Substitutions in a minibinder directed at a bacterial HIT domain protein

The target is a bacterial protein containing a HIT (histidine triad) domain.

Target sequence: MPDCLFCKIARKEFGSAVIYENGDVLAFLDINPRAPGHAMVVSRTHSETLLDLPDEALAPLFEGVKTVTAMLERALAPDGFTIGINHGKASGQAVDHLHVHVIPRFTGDGGGSIHTVVSPAKERGWNANGASHLRSPNPQAKSEAHPPKEALEEMAARIRKAQ

The binder is a helical protein of 88 residues.

Starting design: MEELYNIIKKFLPDHSEEERDQFFSAISQIMYYISPIKDEEKLRKEFRELFLQKVKLYAPDMSEEEKDKMFNEMFKYLLKEIEEERNQ

Here is the predicted structure of the unmutated complex.
Amino acid sequence: MPDCLFCKIARKEFGSAVIYENGDVLAFLDINPRAPGHAMVVSRTHSETLLDLPDEALAPLFEGVKTVTAMLERALAPDGFTIGINHGKASGQAVDHLHVHVIPRFTGDGGGSIHTVVSPAKERGWNANGASHLRSPNPQAKSEAHPPKEALEEMAARIRKAQ
Amino acid sequence: MEELYNIIKKFLPDHSEEERDQFFSAISQIMYYISPIKDEEKLRKEFRELFLQKVKLYAPDMSEEEKDKMFNEMFKYLLKEIEEERNQ
Repeated sequence: MPDCLFCKIARKEFGSAVIYENGDVLAFLDINPRAPGHAMVVSRTHSETLLDLPDEALAPLFEGVKTVTAMLERALAPDGFTIGINHGKASGQAVDHLHVHVIPRFTGDGGGSIHTVVSPAKERGWNANGASHLRSPNPQAKSEAHPPKEALEEMAARIRKAQ
Repeated sequence: MEELYNIIKKFLPDHSEEERDQFFSAISQIMYYISPIKDEEKLRKEFRELFLQKVKLYAPDMSEEEKDKMFNEMFKYLLKEIEEERNQ
């Protein structure tokens, strides 16, 4: 039975910029960060989506999210956070292992709220049956260069030291 | 990077731009994490395993022959990128 990428990362088969771990979760920096300290929190229990996660793993996962959010707050002093899950292919879930994004937000960072993720219904041509046919592409997927691995490890070390 | 996108466009011509972008991101992420593997046989095995998981998600109807062709082009690209990093 093949294991997913995040299972292999959680077992340390591949290196990552780990900022927090315990027996239930691993948190590491996203290699395509939207902000300094953009992290992902994964359950060590392999589940593809929130619907597949055993109920007993819910609290440990979100306790991990809370802990990671607090760590980032102390390390980076952001002005807020966007915390979210891409659930399923249509939402852009790229790895079939449930992960919670924790994205530090800074005044003036140019980002929007969760409402900007999907265009308003009238711009998408919604009708009473709920169909939608219009979307903007994600241009960053085509031209994205990863931060150097050293830079990600330096950020992870900064976050760990601020604890 | 443009080369990887062109491979994806070649093998997924009828997918939406959003779907190709998602597949690109997923493959690029895999390449990032496996690139430190020095043993080429192990690198190929790890990439193929994870690559096939993404093909199952994004292109489930792709023939075995097309999967093999796409994989070989992407693995050649990965080896080229690893070699260029080492020659810096």

The site combines a largely hydrophobic patch (target Leu5, Ile9, Phe14 and Ile31), bordered by Asp3 and Lys8, with the stretch from Lys89 to Asp96. The binder faces it mainly with helices 2 and 3 and also approaches the target's C-terminal region. All structures and effects described here are computed predictions, not measurements. Each variant is compared with the parent, the best design up to that point, and substitutions always refer to the binder.

Isoleucine in place of Asp21, in helix 2, leaves predicted binding essentially unchanged. The aspartate only grazes target Pro137 and Lys142, and the isoleucine finds no lasting partner, so little seems to be lost or gained. The starting design remains the parent.

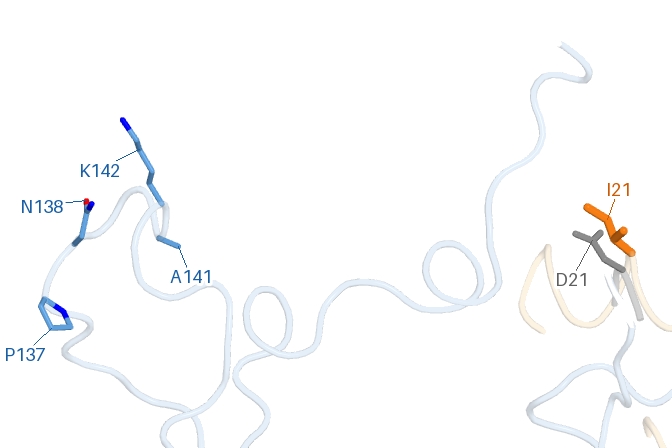
Isoleucine (orange, new) in place of Asp21 (gray, old), with target Pro137 and Lys142 (blue). In every panel, a dashed line is a polar contact in that particular model; the text counts only contacts that most of the models share.

With aspartate in place of Leu50, in helix 3, the modelled interaction gets much weaker, and the binder can no longer be placed reliably. The leucine rests against target Cys4, Leu5, Lys8 and Phe14. A short, charged side chain probably forfeits this packing and is costly to strip of water.

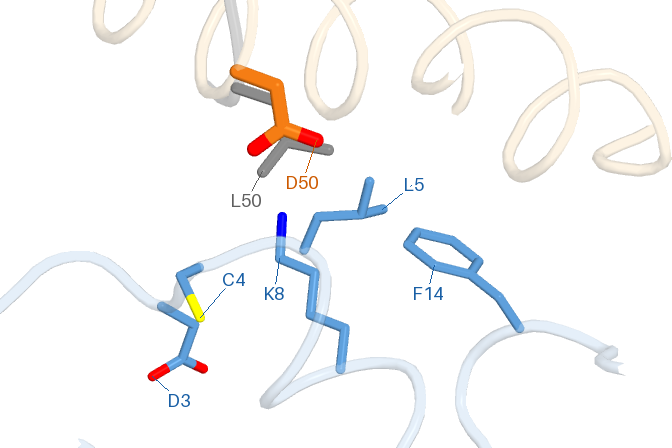
Aspartate in place of Leu50, with target Cys4, Leu5, Lys8 and Phe14.

Lysine in place of Glu17, arginine in place of Glu19 and aspartate in place of Tyr33, all in helix 2, are together predicted to be severely damaging, leaving the binding mode uncertain. The glutamates only skim the target, whereas Tyr33 lies against target Leu5, Ile9, Phe14, Ser16 and Ile31. Exchanging that ring for a charge is the likeliest cause, although it is not tested alone.

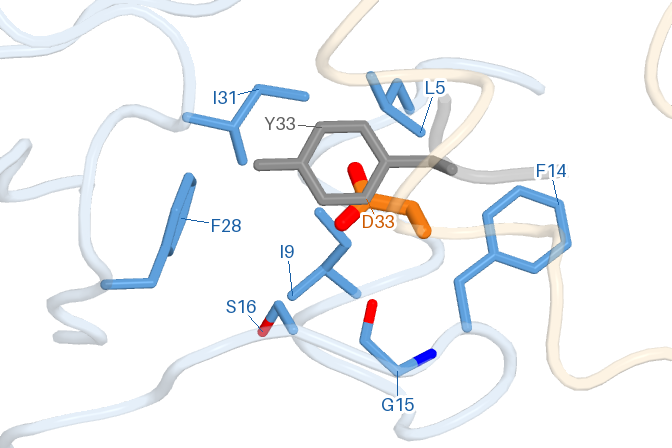
Aspartate in place of Tyr33, with target Leu5, Ile9, Phe14 and Ile31.

Aspartate in place of Glu17 with leucine in place of Asp21 is predicted to be tolerated, without clear gain. Position 17 loses its faint touch on target Pro137, and Leu21 merely brushes target Pro139. Both positions appear peripheral, and the parent is kept.

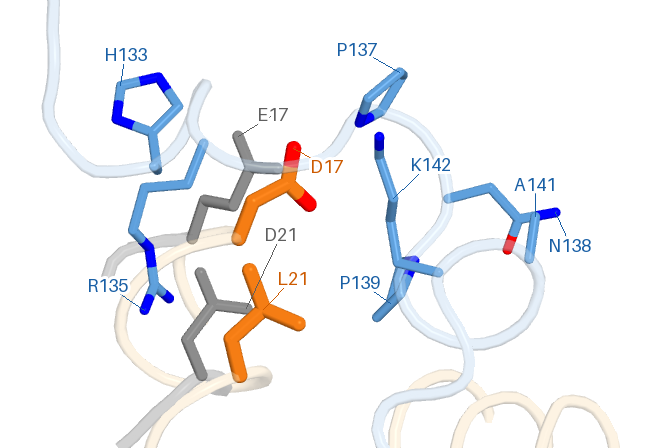
Aspartate in place of Glu17 and leucine in place of Asp21, with target Pro137, Pro139 and Lys142.

Phenylalanine in place of Leu50 reduces predicted binding. The ring meets the same target residues as the leucine, while binder Tyr32 loses contact with target Lys149. The contacts do not clearly explain the decline, but the bulkier, flat side chain may fit less well.

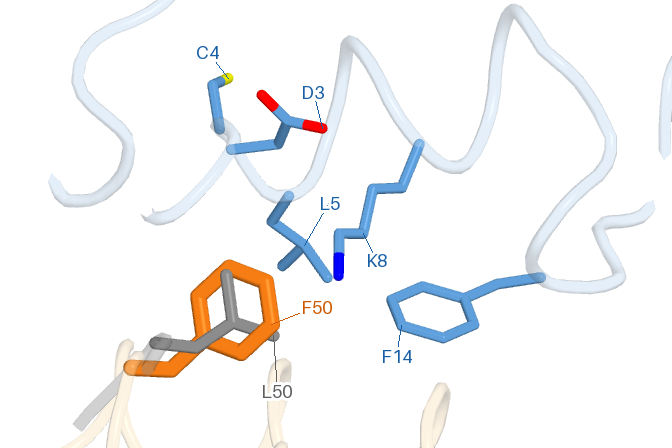
Phenylalanine in place of Leu50, with target Cys4, Leu5, Lys8 and Phe14.

When tryptophan in place of Ser35, in helix 2, accompanies phenylalanine in place of Leu50, the modelled interaction gets weaker. The serine's hydrogen bond to target Lys149 goes unreplaced, and binder Gln53 loses its bond to the backbone of target Asp3. Since Phe50 is unfavorable alone, the tryptophan's share is unclear.

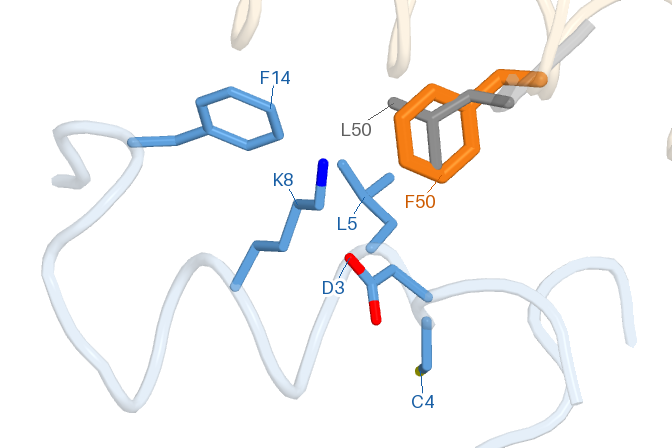
Phenylalanine in place of Leu50, with target Asp3, Leu5 and Phe14.

Glutamine in place of Tyr5 (helix 1), with tryptophan in place of Gln22 and isoleucine in place of Tyr32 (helix 2), sharply reduces predicted binding. In the parent, Tyr5 leans on target Lys142, Gln22 hydrogen-bonds to the backbone of target Lys89, and Tyr32 contacts target Ile31, His146 and Lys149. No dependable complex emerges, so lost aromatic packing cannot be distinguished from crowding by the tryptophan.

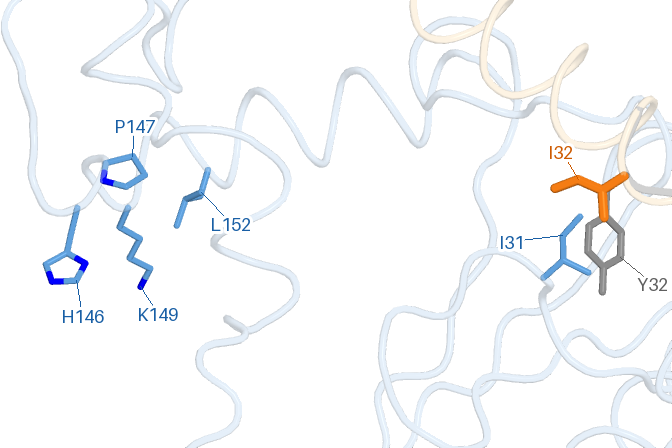
Isoleucine in place of Tyr32, with target Ile31, His146 and Lys149.

Aspartate in place of Ser28 (helix 2), with arginine in place of Glu49 and serine in place of Gln53 (helix 3), is predicted to be damaging. Position 28 keeps its hydrogen bond to target His146. Arg49 bonds to the backbone of target Asp3, but puts a positive charge beside target Lys8, where the glutamate forms a salt bridge. Ser53 seems too short to retain the glutamine's bond to Asp3. Repulsion and lost reach may both contribute.

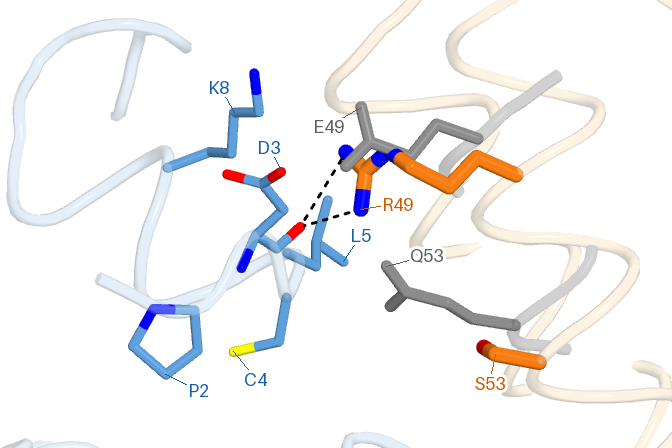
Arginine in place of Glu49 and serine in place of Gln53, with target Asp3 and Lys8.

Arginine in place of Glu18, tyrosine in place of Glu19 and methionine in place of Tyr33, all in helix 2, make the modelled interaction far weaker, with no trustworthy placement. The glutamates have only glancing contact with target Ala90 and Lys89. Methionine, though hydrophobic, may not cover the patch as the tyrosine ring does, but the other substitutions could share the blame.

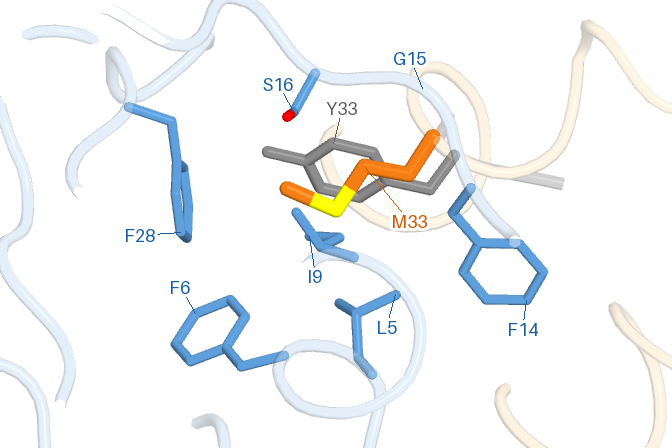
Methionine in place of Tyr33, with target Leu5, Ile9 and Phe14.

Predicted binding is reduced by glutamate in place of Gln53. The hydrogen bond to the backbone of target Asp3 disappears, and binder Leu50 slips off target Cys4. Glutamate is similar in size but lacks the amide's hydrogen-bond donor and brings negative charge near an aspartate, which plausibly explains the loss.

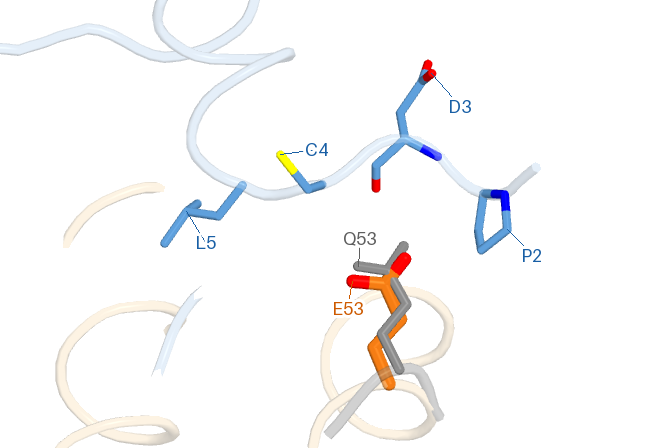
Glutamate in place of Gln53, with target Pro2, Asp3 and Cys4.

Aspartate in place of Glu19 with leucine in place of Glu49 is predicted to be advantageous. Asp19 forms a salt bridge with target Lys89, which the longer glutamate scarcely reaches. Leu49 gives up the bridge to target Lys8 and settles against target Asp3, removing a negative charge from its vicinity. Either could account for the gain, which comes even though binder Tyr32 lets go of target Lys149. This variant becomes the parent.

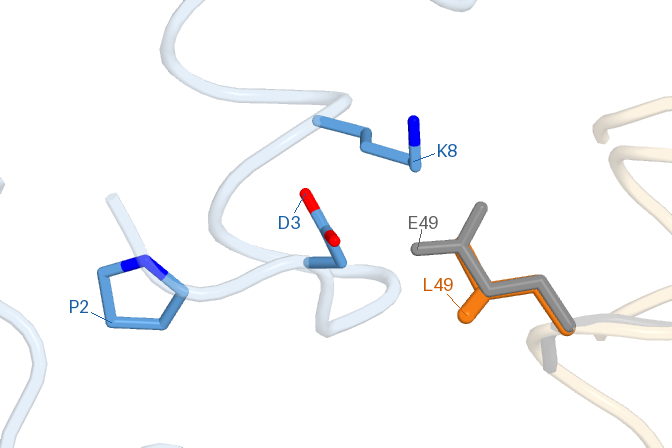
Leucine in place of Glu49, with target Pro2, Asp3 and Lys8.

With tyrosine in place of Gln29 and leucine in place of Tyr33 (helix 2), plus tyrosine in place of Lys54 (helix 3), predicted binding is greatly reduced and the binder's position is unresolved. Gln29 shares target Leu5 and Ile31 with Tyr33, and Lys54 hydrogen-bonds to the backbone of target Ala94. Loss of the ring at 33 is again a suspect, as is added bulk at the other positions.

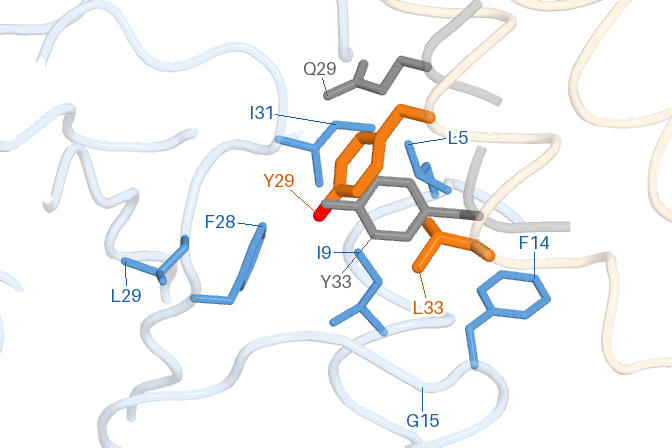
Tyrosine in place of Gln29 and leucine in place of Tyr33, with target Leu5, Phe14 and Ile31.

The modelled interaction gets stronger with lysine in place of Leu57, in helix 3. Whereas the leucine lies against target Lys89, the lysine forms a salt bridge with target Asp96 and a hydrogen bond to the backbone of target Gln93. Its long, positive side chain appears to suit this polar edge. Binder Glu17 and Asp21 also gain salt bridges to target Lys142. Lys57 joins Asp19 and Leu49 in the new parent.

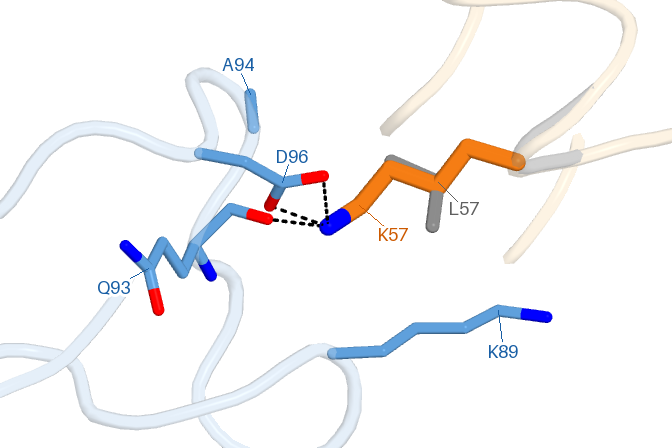
Lysine in place of Leu57, with target Lys89, Gln93 and Asp96 and the old binder overlaid on the new pose.

Glutamate in place of Gln29, arginine in place of Tyr32 and proline in place of Lys57 are predicted to be highly damaging, and yield no credible arrangement. Charges replace side chains that pack against target Ile31, while proline removes the partner of target Asp96 and may distort helix 3. Any of these could be responsible.

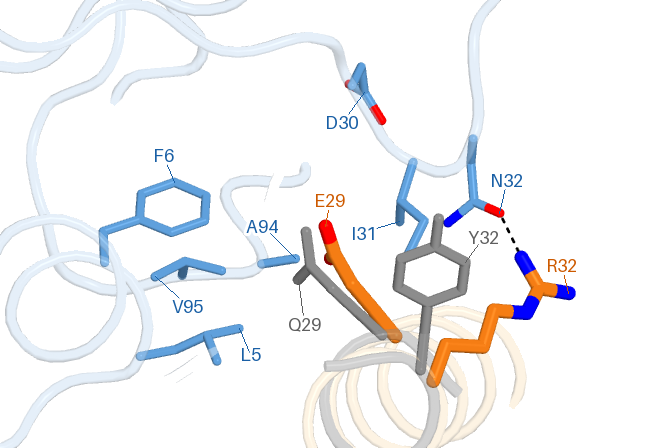
Glutamate in place of Gln29 and arginine in place of Tyr32, with target Leu5, Phe6 and Ile31.

Threonine in place of Gln29 with glutamate in place of Gln53 weakens the modelled interaction. The shorter threonine keeps target Ile31 but misses Leu5, and Glu53 again lacks the bond to target Asp3. Because Glu53 is unfavorable alone, the threonine's effect remains uncertain.

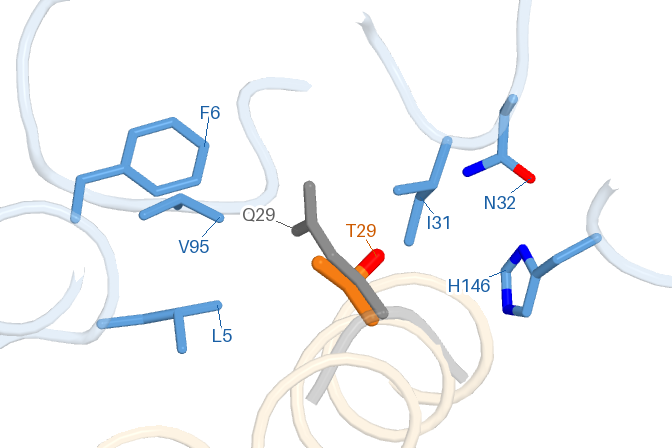
Threonine in place of Gln29, with target Leu5, Phe6 and Ile31.

Phenylalanine in place of Glu18, methionine in place of Gln29 and glutamine in place of Lys54 together improve predicted binding. Phe18 lies on target Ala90 and Gly92, where the glutamate makes little contact. Met29 retains target Leu5 and Ile31 and adds Phe6, while Gln54 preserves the hydrogen bond to the backbone of target Ala94. The salt bridges to target Lys142 vanish. Broader hydrophobic packing probably underlies the gain, although no substitution is isolated, and all three are kept.

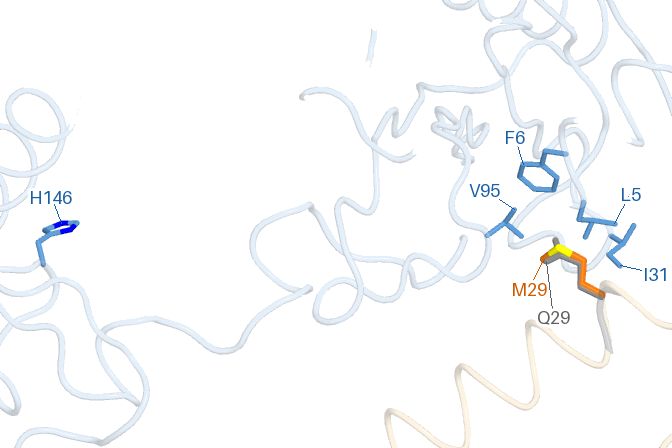
Methionine in place of Gln29, with target Leu5, Phe6 and Ile31.

This variant is the best overall, carrying Phe18, Asp19, Met29, Leu49, Gln54 and Lys57. Its interface is confidently modelled, and its predicted binding is much stronger than that of the starting design.

Final design: MEELYNIIKKFLPDHSEFDRDQFFSAISMIMYYISPIKDEEKLRKEFRLLFLQQVKKYAPDMSEEEKDKMFNEMFKYLLKEIEEERNQ

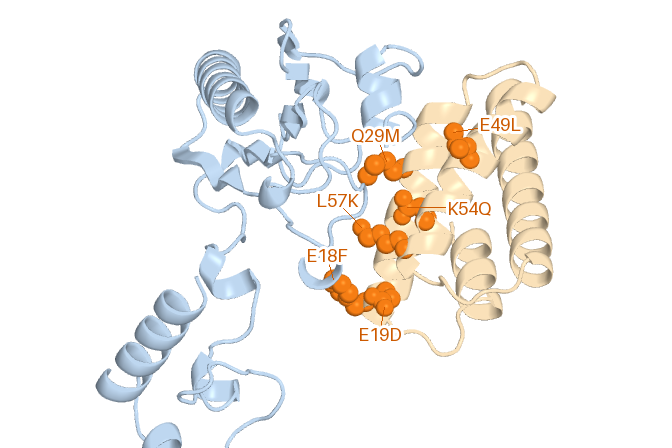
The final complex, with the target pale blue, the binder pale orange and side chains that differ from the start as orange spheres.

The predictions favor a binder that covers the target's hydrophobic patch with Tyr33 and Leu50, supported by Tyr32 and Ile34. Leucine outperforms both a charge and an aromatic ring at position 50. Every variant lacking Tyr33 fares very poorly, though each has other substitutions too. Around this core, the predictions favor a neutral hydrogen-bond donor at 53 for the backbone of target Asp3, and lysine at 57 for target Asp96.

Evidence from combined substitutions also supports a flexible hydrophobic side chain at 29, an aromatic one at 18, aspartate at 19 opposite target Lys89, leucine at 49 and a hydrogen-bond donor at 54. Binder positions 17 and 21 accept the changes tested singly or as a pair, and contacts with target Lys142 and Lys149 appear dispensable. The models argue against charges on the hydrophobic patch, glutamate beside target Asp3 and, less directly, proline in helix 3.